# An antibody Fv against Colletotrichum thioredoxin-like protein 4A

## The starting interface

The target was thioredoxin-like protein 4A from Colletotrichum, possibly a single domain of it: MGSIVIPHLNSGWHVDQAILSEEERLVVIRFGRDADPSCMQQDEVLYRISERVKNFAVIYVCDIDQVPDFNQMYELYDPCTIMFFFRNKHMMVDFGTGNNNKVRRRHNPS

The starting binder was an antibody Fv: VH: QVQLVESGGGVVQPGRSLRLSCAASGFKIKKSLIHWVRQAPGKGLEWVALISGLWDRKYYADSVKGRFTISRDNSKNTVYLQVNTLRAEDTALYYCARFIFIKPDTGIPYKFYWGQGTLVTVSS VL: QSVLTQPPSVSAAPGQMVTISCSGSSSNIGNQAFSWYQHLPGTAPKLLIYDNNKRPSGIPDRFSGSKSGTSVTLGITGLQTGDEADYYCGTDGSKDQPYVFGGGTKLTVL

Predicted structure:
Amino acid sequence: MGSIVIPHLNSGWHVDQAILSEEERLVVIRFGRDADPSCMQQDEVLYRISERVKNFAVIYVCDIDQVPDFNQMYELYDPCTIMFFFRNKHMMVDFGTGNNNKVRRRHNPS
Amino acid sequence: QVQLVESGGGVVQPGRSLRLSCAASGFKIKKSLIHWVRQAPGKGLEWVALISGLWDRKYYADSVKGRFTISRDNSKNTVYLQVNTLRAEDTALYYCARFIFIKPDTGIPYKFYWGQGTLVTVSS
Amino acid sequence: QSVLTQPPSVSAAPGQMVTISCSGSSSNIGNQAFSWYQHLPGTAPKLLIYDNNKRPSGIPDRFSGSKSGTSVTLGITGLQTGDEADYYCGTDGSKDQPYVFGGGTKLTVL
Repeated sequence: MGSIVIPHLNSGWHVDQAILSEEERLVVIRFGRDADPSCMQQDEVLYRISERVKNFAVIYVCDIDQVPDFNQMYELYDPCTIMFFFRNKHMMVDFGTGNNNKVRRRHNPS
Repeated sequence: QVQLVESGGGVVQPGRSLRLSCAASGFKIKKSLIHWVRQAPGKGLEWVALISGLWDRKYYADSVKGRFTISRDNSKNTVYLQVNTLRAEDTALYYCARFIFIKPDTGIPYKFYWGQGTLVTVSS
Repeated sequence: QSVLTQPPSVSAAPGQMVTISCSGSSSNIGNQAFSWYQHLPGTAPKLLIYDNNKRPSGIPDRFSGSKSGTSVTLGITGLQTGDEADYYCGTDGSKDQPYVFGGGTKLTVL
């Protein structure tokens, strides 16, 4: 449900531009598959909060099969990974709620 | 203020190579998404290549894939297009361009900065 | 490479109006936003219309754009001799071809 309405990043260069486009807001990207039950659960939460946080964050989803560009770099092997970027850099965020909500570590390009 | 200037074109024989340059001024080429677009004589605009801003991911038109290589040198504020194994159909005016998007997910540009082009002529 | 079809040429007298069409398959055109470019030989292309129907600053309102289903249209009213140029539609492409131009339309002002 939420997965259908959240903006989709359909290529590696769209992901690149989404992260680069925000100087003041947090960029949130859910990597996974829309049909995966854990992604569907996370996307519903992301969708419900999206309007409330729009001044502070922008939220996207990205399919790891159609856009495999980041899978090795960010170790996107879990069914659902939520990553946070601020000012073009990956942020480490610990939800502290469970394995399905853990932030994945990445290497920063320079 | 913002400028892109292409150079490195010339007359070459088929099978030879050139390196085209896209020098930026008024902004930093670092983290900029840059396209190359060409126009053959009497033909329309054809997209050729793209280098992405954050990770330098590279994309090529099928017509040039395997023969052309795009790259970036931040210290010279310049993007290059290495054009190898040139064919007669590669004869064109080559532009570099920077697109600025309002919505990165849909790729909706609202500003474009183009150079004036550099001519590549491939002839026997 | 191009999957966007434009008429090769159009013509009209000064003061008249002309439309230029751009069409593709339903899967290519459905939800995409289109731009229009004016190209005078020997100069850089100039953006006339973005996001289907929006004009950048400095573009007079006699240039207009519209989208209906799988087809987009550039309208030019009050034709001037300086409008003689090539006109291209363009749109966001796929991960394998990030941008797509139409074949171009030569406008002659008689």

All structures and binding changes here came from computer modelling, not measurement. Numbering is sequential along each chain; binder residues are labelled heavy or light, and their contact partners belong to the target.

The Fv sat across a target helix running from Gly12 to Ser21. Heavy Leu33, Leu50, Tyr59 and Phe101, with light Asp92 and Pro98, surrounded Trp13. Heavy Ser52 and the backbone of heavy residues 53 to 55 hydrogen-bonded to Asp16. Nearby, heavy Trp55 lay against a hydrophobic patch around Phe70, and heavy Arg57 formed a salt bridge with Asp69. Each variant was compared with the parent sequence, the best design up to that point.

## Along the target's Trp13 helix

With heavy Leu54Ile and light Asp92Gly, predicted affinity was compromised. Heavy Ile54 still touched Ile19 and Leu20 and added Asn88, but lacked leucine's backbone hydrogen bond to Asp16. Light Gly92 gave up aspartate's hydrogen bond to His14 and only grazed Trp13, while light Lys95 lost its bond to the Gln66 backbone. Either swap could have been responsible.

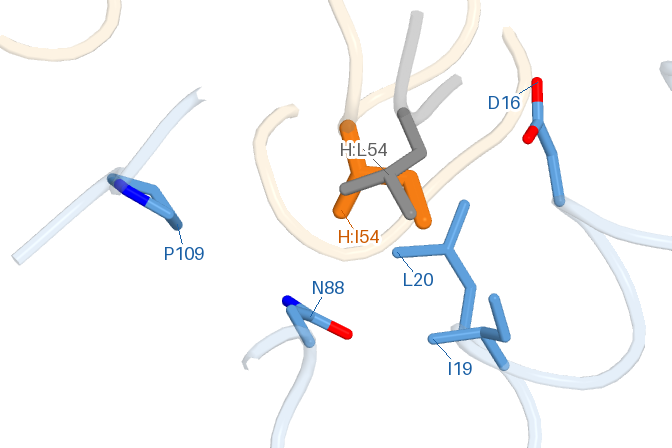
Heavy Leu54Ile near target Asp16, Ile19, Leu20 and Asn88, with the old side chain gray, the new one orange and the target's residues blue. In every panel, a dashed line is a polar contact in that particular model; some don't hold up in repeat predictions, and the text doesn't count them.

Incorporating heavy Leu33Asn and Tyr59Val was predicted to reduce affinity sharply. Heavy Leu33 had rested against Trp13 and Gln17, and heavy Tyr59 had both packed against Trp13 and hydrogen-bonded to its backbone. The variant could not be placed reliably, so thinner hydrophobic cover for Trp13 was only a possible explanation.

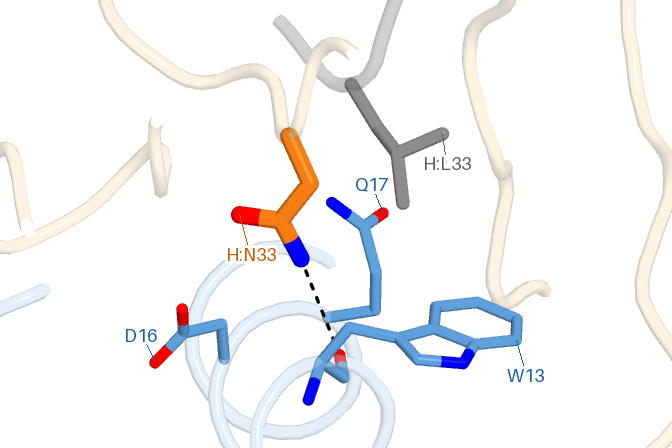
Heavy Leu33Asn beside target Trp13, Asp16 and Gln17.

Heavy Leu33Phe alone rendered the modelled binder less sticky toward the target. The ring traded Trp13 for Asp16 and Leu20 while keeping Gln17. Heavy Ser52 stopped packing against Asp16 and heavy Asp105 left Tyr60, suggesting that the extra bulk disturbed this parent's fit.

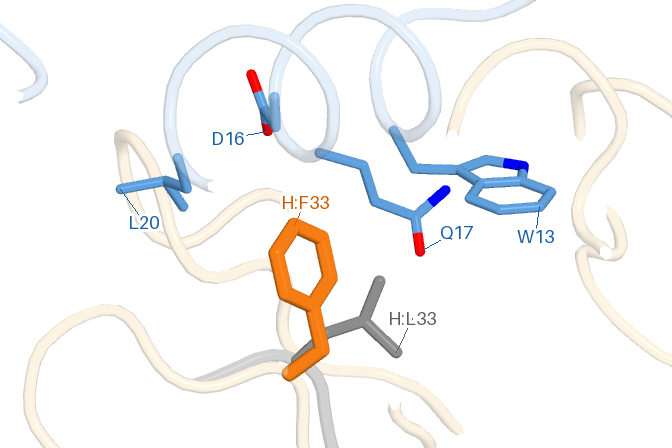
Heavy Leu33Phe among target Trp13, Asp16, Gln17 and Leu20.

When the binder was altered by heavy Leu33Phe and Asp105Glu together, its predicted grip loosened. The phenylalanine shifted contacts as before, and heavy Ser52 again lost its packing against Asp16. The longer glutamate touched Pro7 and Tyr60, just as aspartate had, and brought no evident compensation.

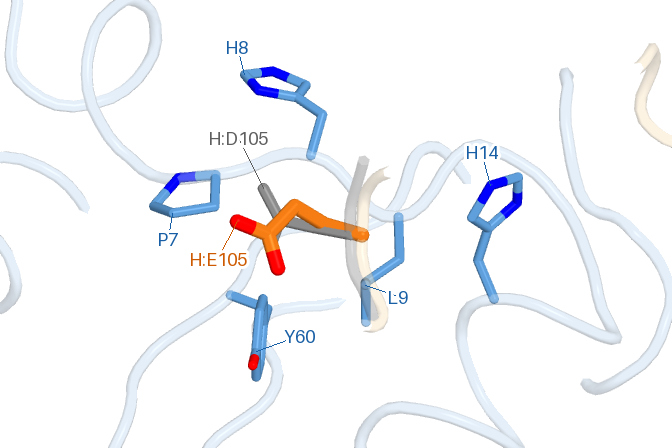
Heavy Asp105Glu near target Pro7, His14 and Tyr60.

The computed change in binding for heavy Gly53Leu was a decrease. The glycine's backbone had hydrogen-bonded to Asp16, and no dependable pose emerged for leucine. Glycine fits tight spaces and unusual backbone angles, so a branched side chain may have crowded or distorted this turn of CDR-H2.

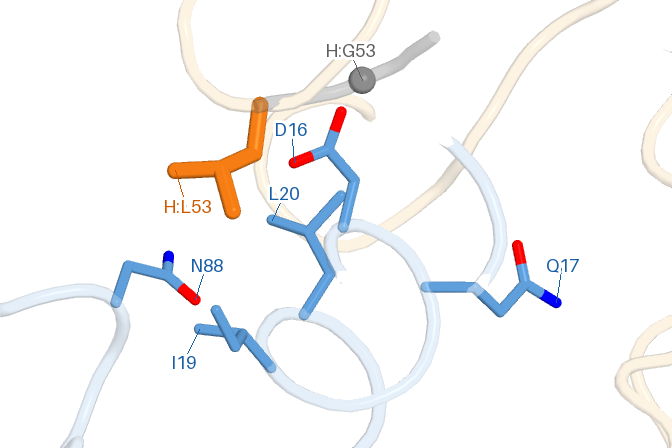
Heavy Gly53Leu near target Asp16, Gln17, Ile19 and Leu20.

For heavy Leu33Phe with Pro104Gly, predicted affinity was compromised. Heavy Pro104, in CDR-H3, had lain along Gln17, Ala18 and Ser21; glycine removed its ring and backbone restraint. The pose was uncertain, and since the phenylalanine was already unfavorable alone in this parent, the glycine's share was unclear.

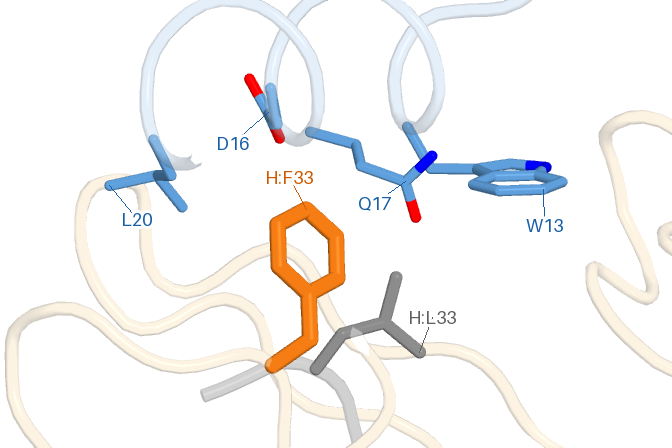
Heavy Leu33Phe beside target Trp13, Asp16, Gln17 and Leu20.

Incorporating heavy Leu33Tyr was expected to cut affinity steeply. No trustworthy contacts replaced leucine's with Trp13 and Gln17. Tyrosine fared worse than phenylalanine had, which suggested that its hydroxyl was too bulky or too polar for the site.

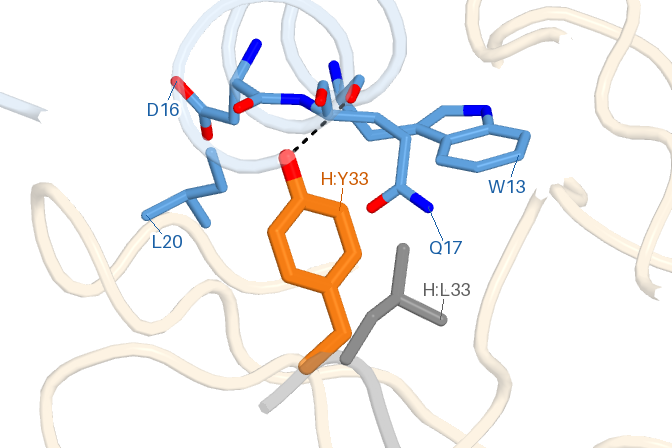
Heavy Leu33Tyr among target Trp13, Asp16, Gln17 and Leu20.

Heavy Leu33Asn on its own made the modelled binder far less sticky, again without a reliable pose. Asparagine is close to leucine in size, so the likely cost was burying a polar amide beside Trp13. This swap sufficed for a large loss, leaving the earlier role of heavy Tyr59Val unresolved.

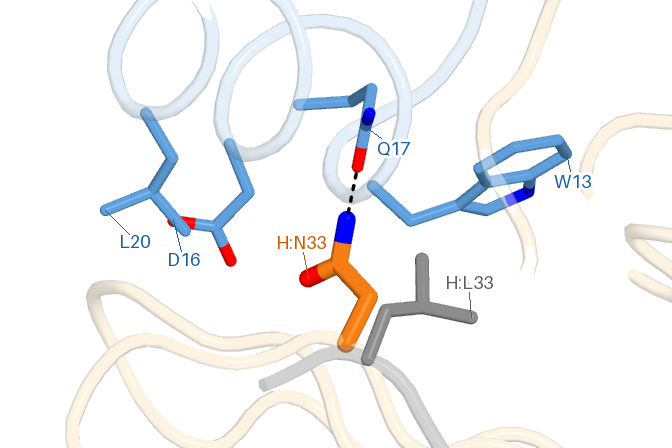
Heavy Leu33Asn near target Trp13, Asp16, Gln17 and Leu20.

## The tip of CDR-H3

Altered by heavy Pro104Gly and Asp105Glu, the binder kept about the same predicted grip. Heavy Gly104 left proline's place along the helix and only brushed Glu22, Arg25, Val58 and Tyr60. Heavy residue 105 exchanged Pro7 and Tyr60 for a backbone hydrogen bond to Gln17. The loop apparently had another, comparable arrangement, but the parent sequence was retained.

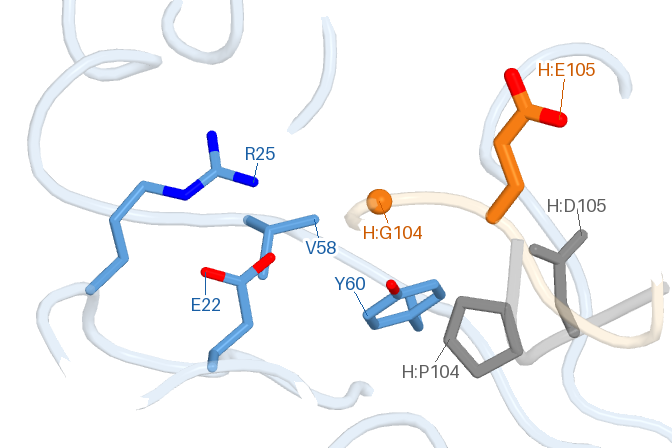
Heavy Pro104Gly and Asp105Glu near target Glu22, Arg25, Val58 and Tyr60, with the old binder overlaid on the new pose.

Computed binding decreased with heavy Asp105Tyr. A large aromatic replaced the small acid that had touched Pro7 and Tyr60. The ring may have suited this spot less well than either acid, though the pose was too uncertain to show why.

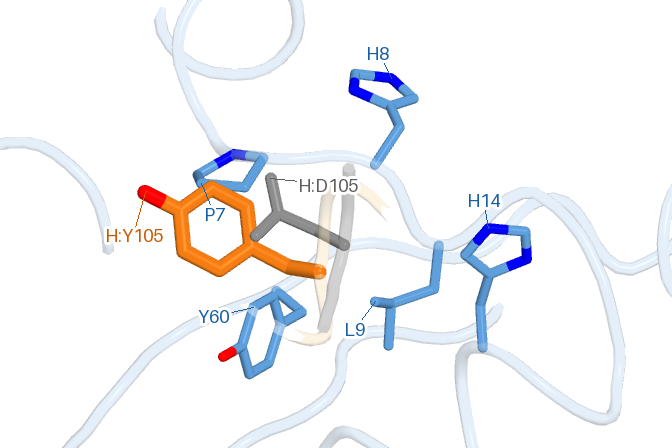
Heavy Asp105Tyr near target Pro7, His14 and Tyr60.

## The target's Phe70 patch and the neighboring helix

With heavy Trp55Phe, predicted affinity improved. Phenylalanine kept the backbone hydrogen bond to Asp16 and the packing against Asp16, Ile19, Phe70 and Met73, dropping only Tyr74. No new contact explained the gain; perhaps the smaller ring settled more easily into this largely nonpolar patch. The variant became the parent sequence.

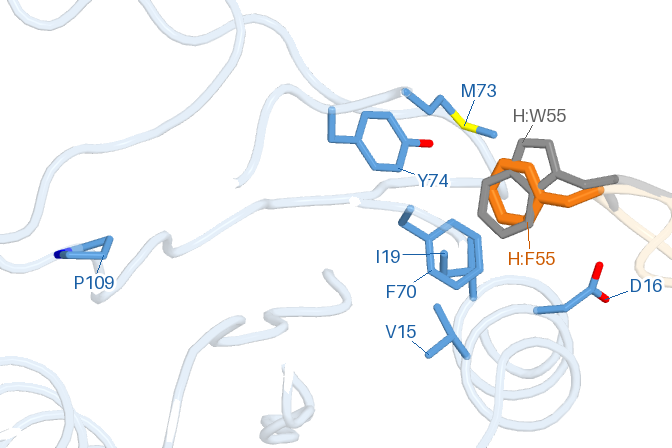
Heavy Trp55Phe among target Asp16, Ile19, Phe70, Met73 and Tyr74.

Incorporating heavy Leu33Phe and Thr106Ile was predicted to boost affinity. Heavy Phe33 again left Trp13 for Asp16 and Leu20 while holding Gln17, and heavy Ile106 only grazed His14, as threonine had. Heavy Phe101 lost Trp13, and light Asp92 lost its hydrogen bond to His14. These contacts did not explain the gain, which could have reflected the isoleucine, the new heavy Phe55 background or the combination. Both swaps were carried forward.

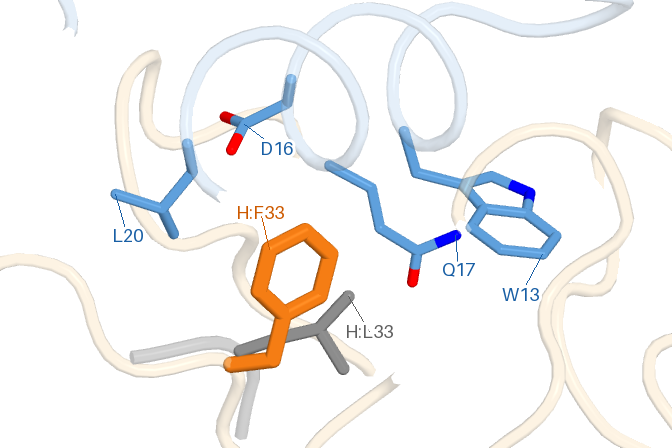
Heavy Leu33Phe beside target Trp13, Asp16, Gln17 and Leu20.

Heavy Gly107Pro rendered the modelled binder much less sticky. Glycine had lightly touched Trp13, His14 and Gln17, whereas proline made no lasting contact, and heavy Pro104 lost a backbone hydrogen bond it had made to Gln17 in the parent. Proline's restricted backbone probably reshaped CDR-H3, at a cost nothing in this variant offset.

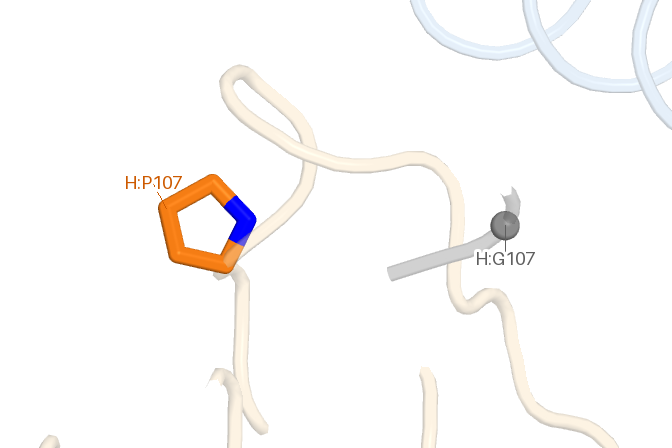
Heavy Gly107Pro with the old binder overlaid on the new pose and no target residue close enough to be drawn.

When the binder was altered by heavy Phe33Leu and Tyr59Met, its predicted grip loosened greatly. Leucine returned to Trp13, giving up Asp16 and Leu20. Methionine still packed against Trp13 but lacked the hydroxyl to bond to its backbone. Heavy Arg57 regained Gly12 and light Asp92 its bond to His14, without rescuing the variant. The missing tyrosine bond was a plausible cause, although neither swap was isolated in this parent.

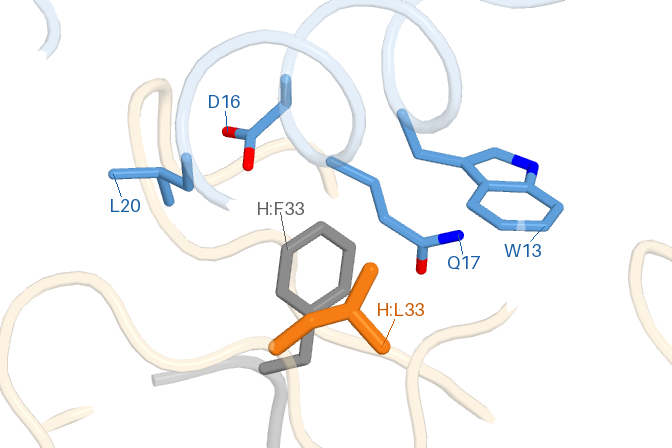
Heavy Phe33Leu among target Trp13, Asp16, Gln17 and Leu20.

The computed change in binding for heavy Arg57Leu with Gly107Pro was an increase. Leucine abandoned the salt bridge to Asp69 and packed against Gly12 and Phe70. Heavy Pro107 again stayed clear of the target, and heavy Pro104 lost its hydrogen bond to Gln17 and its packing against Gln17 and Ala18. Because the proline alone had fared so poorly in the same parent, the leucine accounted for the turnaround. Extending the hydrophobic contact beside heavy Phe55 may have been worth more than a salt bridge competing with water. Both swaps were kept, though the leucine was never tried without the proline.

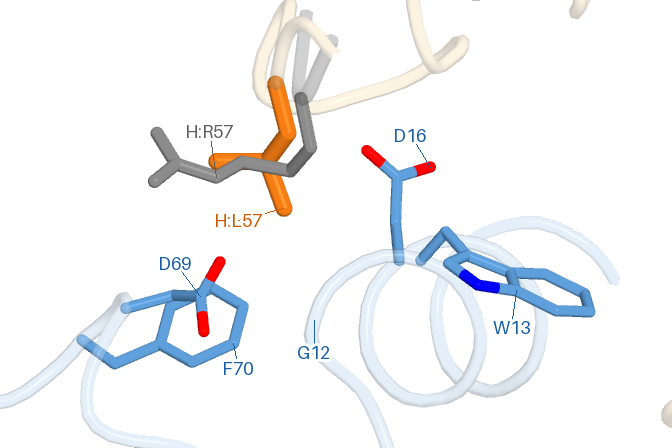
Heavy Arg57Leu near target Gly12, Asp69 and Phe70.

## The interface as a whole

The best design carried heavy Leu33Phe, Trp55Phe, Arg57Leu, Thr106Ile and Gly107Pro, with the light chain unchanged: VH: QVQLVESGGGVVQPGRSLRLSCAASGFKIKKSFIHWVRQAPGKGLEWVALISGLFDLKYYADSVKGRFTISRDNSKNTVYLQVNTLRAEDTALYYCARFIFIKPDIPIPYKFYWGQGTLVTVSS VL: QSVLTQPPSVSAAPGQMVTISCSGSSSNIGNQAFSWYQHLPGTAPKLLIYDNNKRPSGIPDRFSGSKSGTSVTLGITGLQTGDEADYYCGTDGSKDQPYVFGGGTKLTVL

It was predicted to bind far better than the start, with a confidently modelled interface in which heavy Phe55 also reached Tyr74.

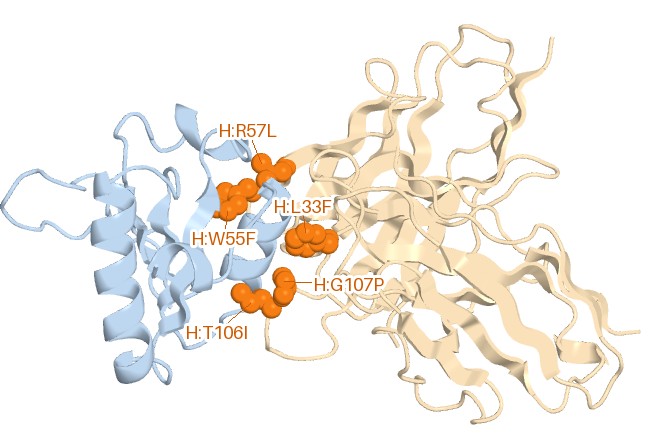
The final complex, with the target pale blue, the binder pale orange and side chains that differ from the start shown as orange spheres.

The predictions favored a binder centered on target Asp16, held by heavy Ser52 and the backbone of heavy residues 53 to 55, with glycine at heavy 53. They favored compact hydrophobic groups against the target's Phe70 patch: phenylalanine at heavy 55 and, at least alongside heavy Pro107, leucine at heavy 57. Target Trp13 remained covered by heavy Tyr59, light Asp92 and light Pro98, and both variants that replaced the tyrosine fared very poorly, though each carried another swap. At the rim, heavy Lys31 and light Lys95 hydrogen-bonded to target Asn88 and Gln66.

Heavy 33 called for a nonpolar side chain, with phenylalanine favored only in the company of heavy Phe55 and Ile106. The predictions argued against asparagine or tyrosine there, leucine at heavy 53, tyrosine at heavy 105, and proline at heavy 107 without the leucine at heavy 57.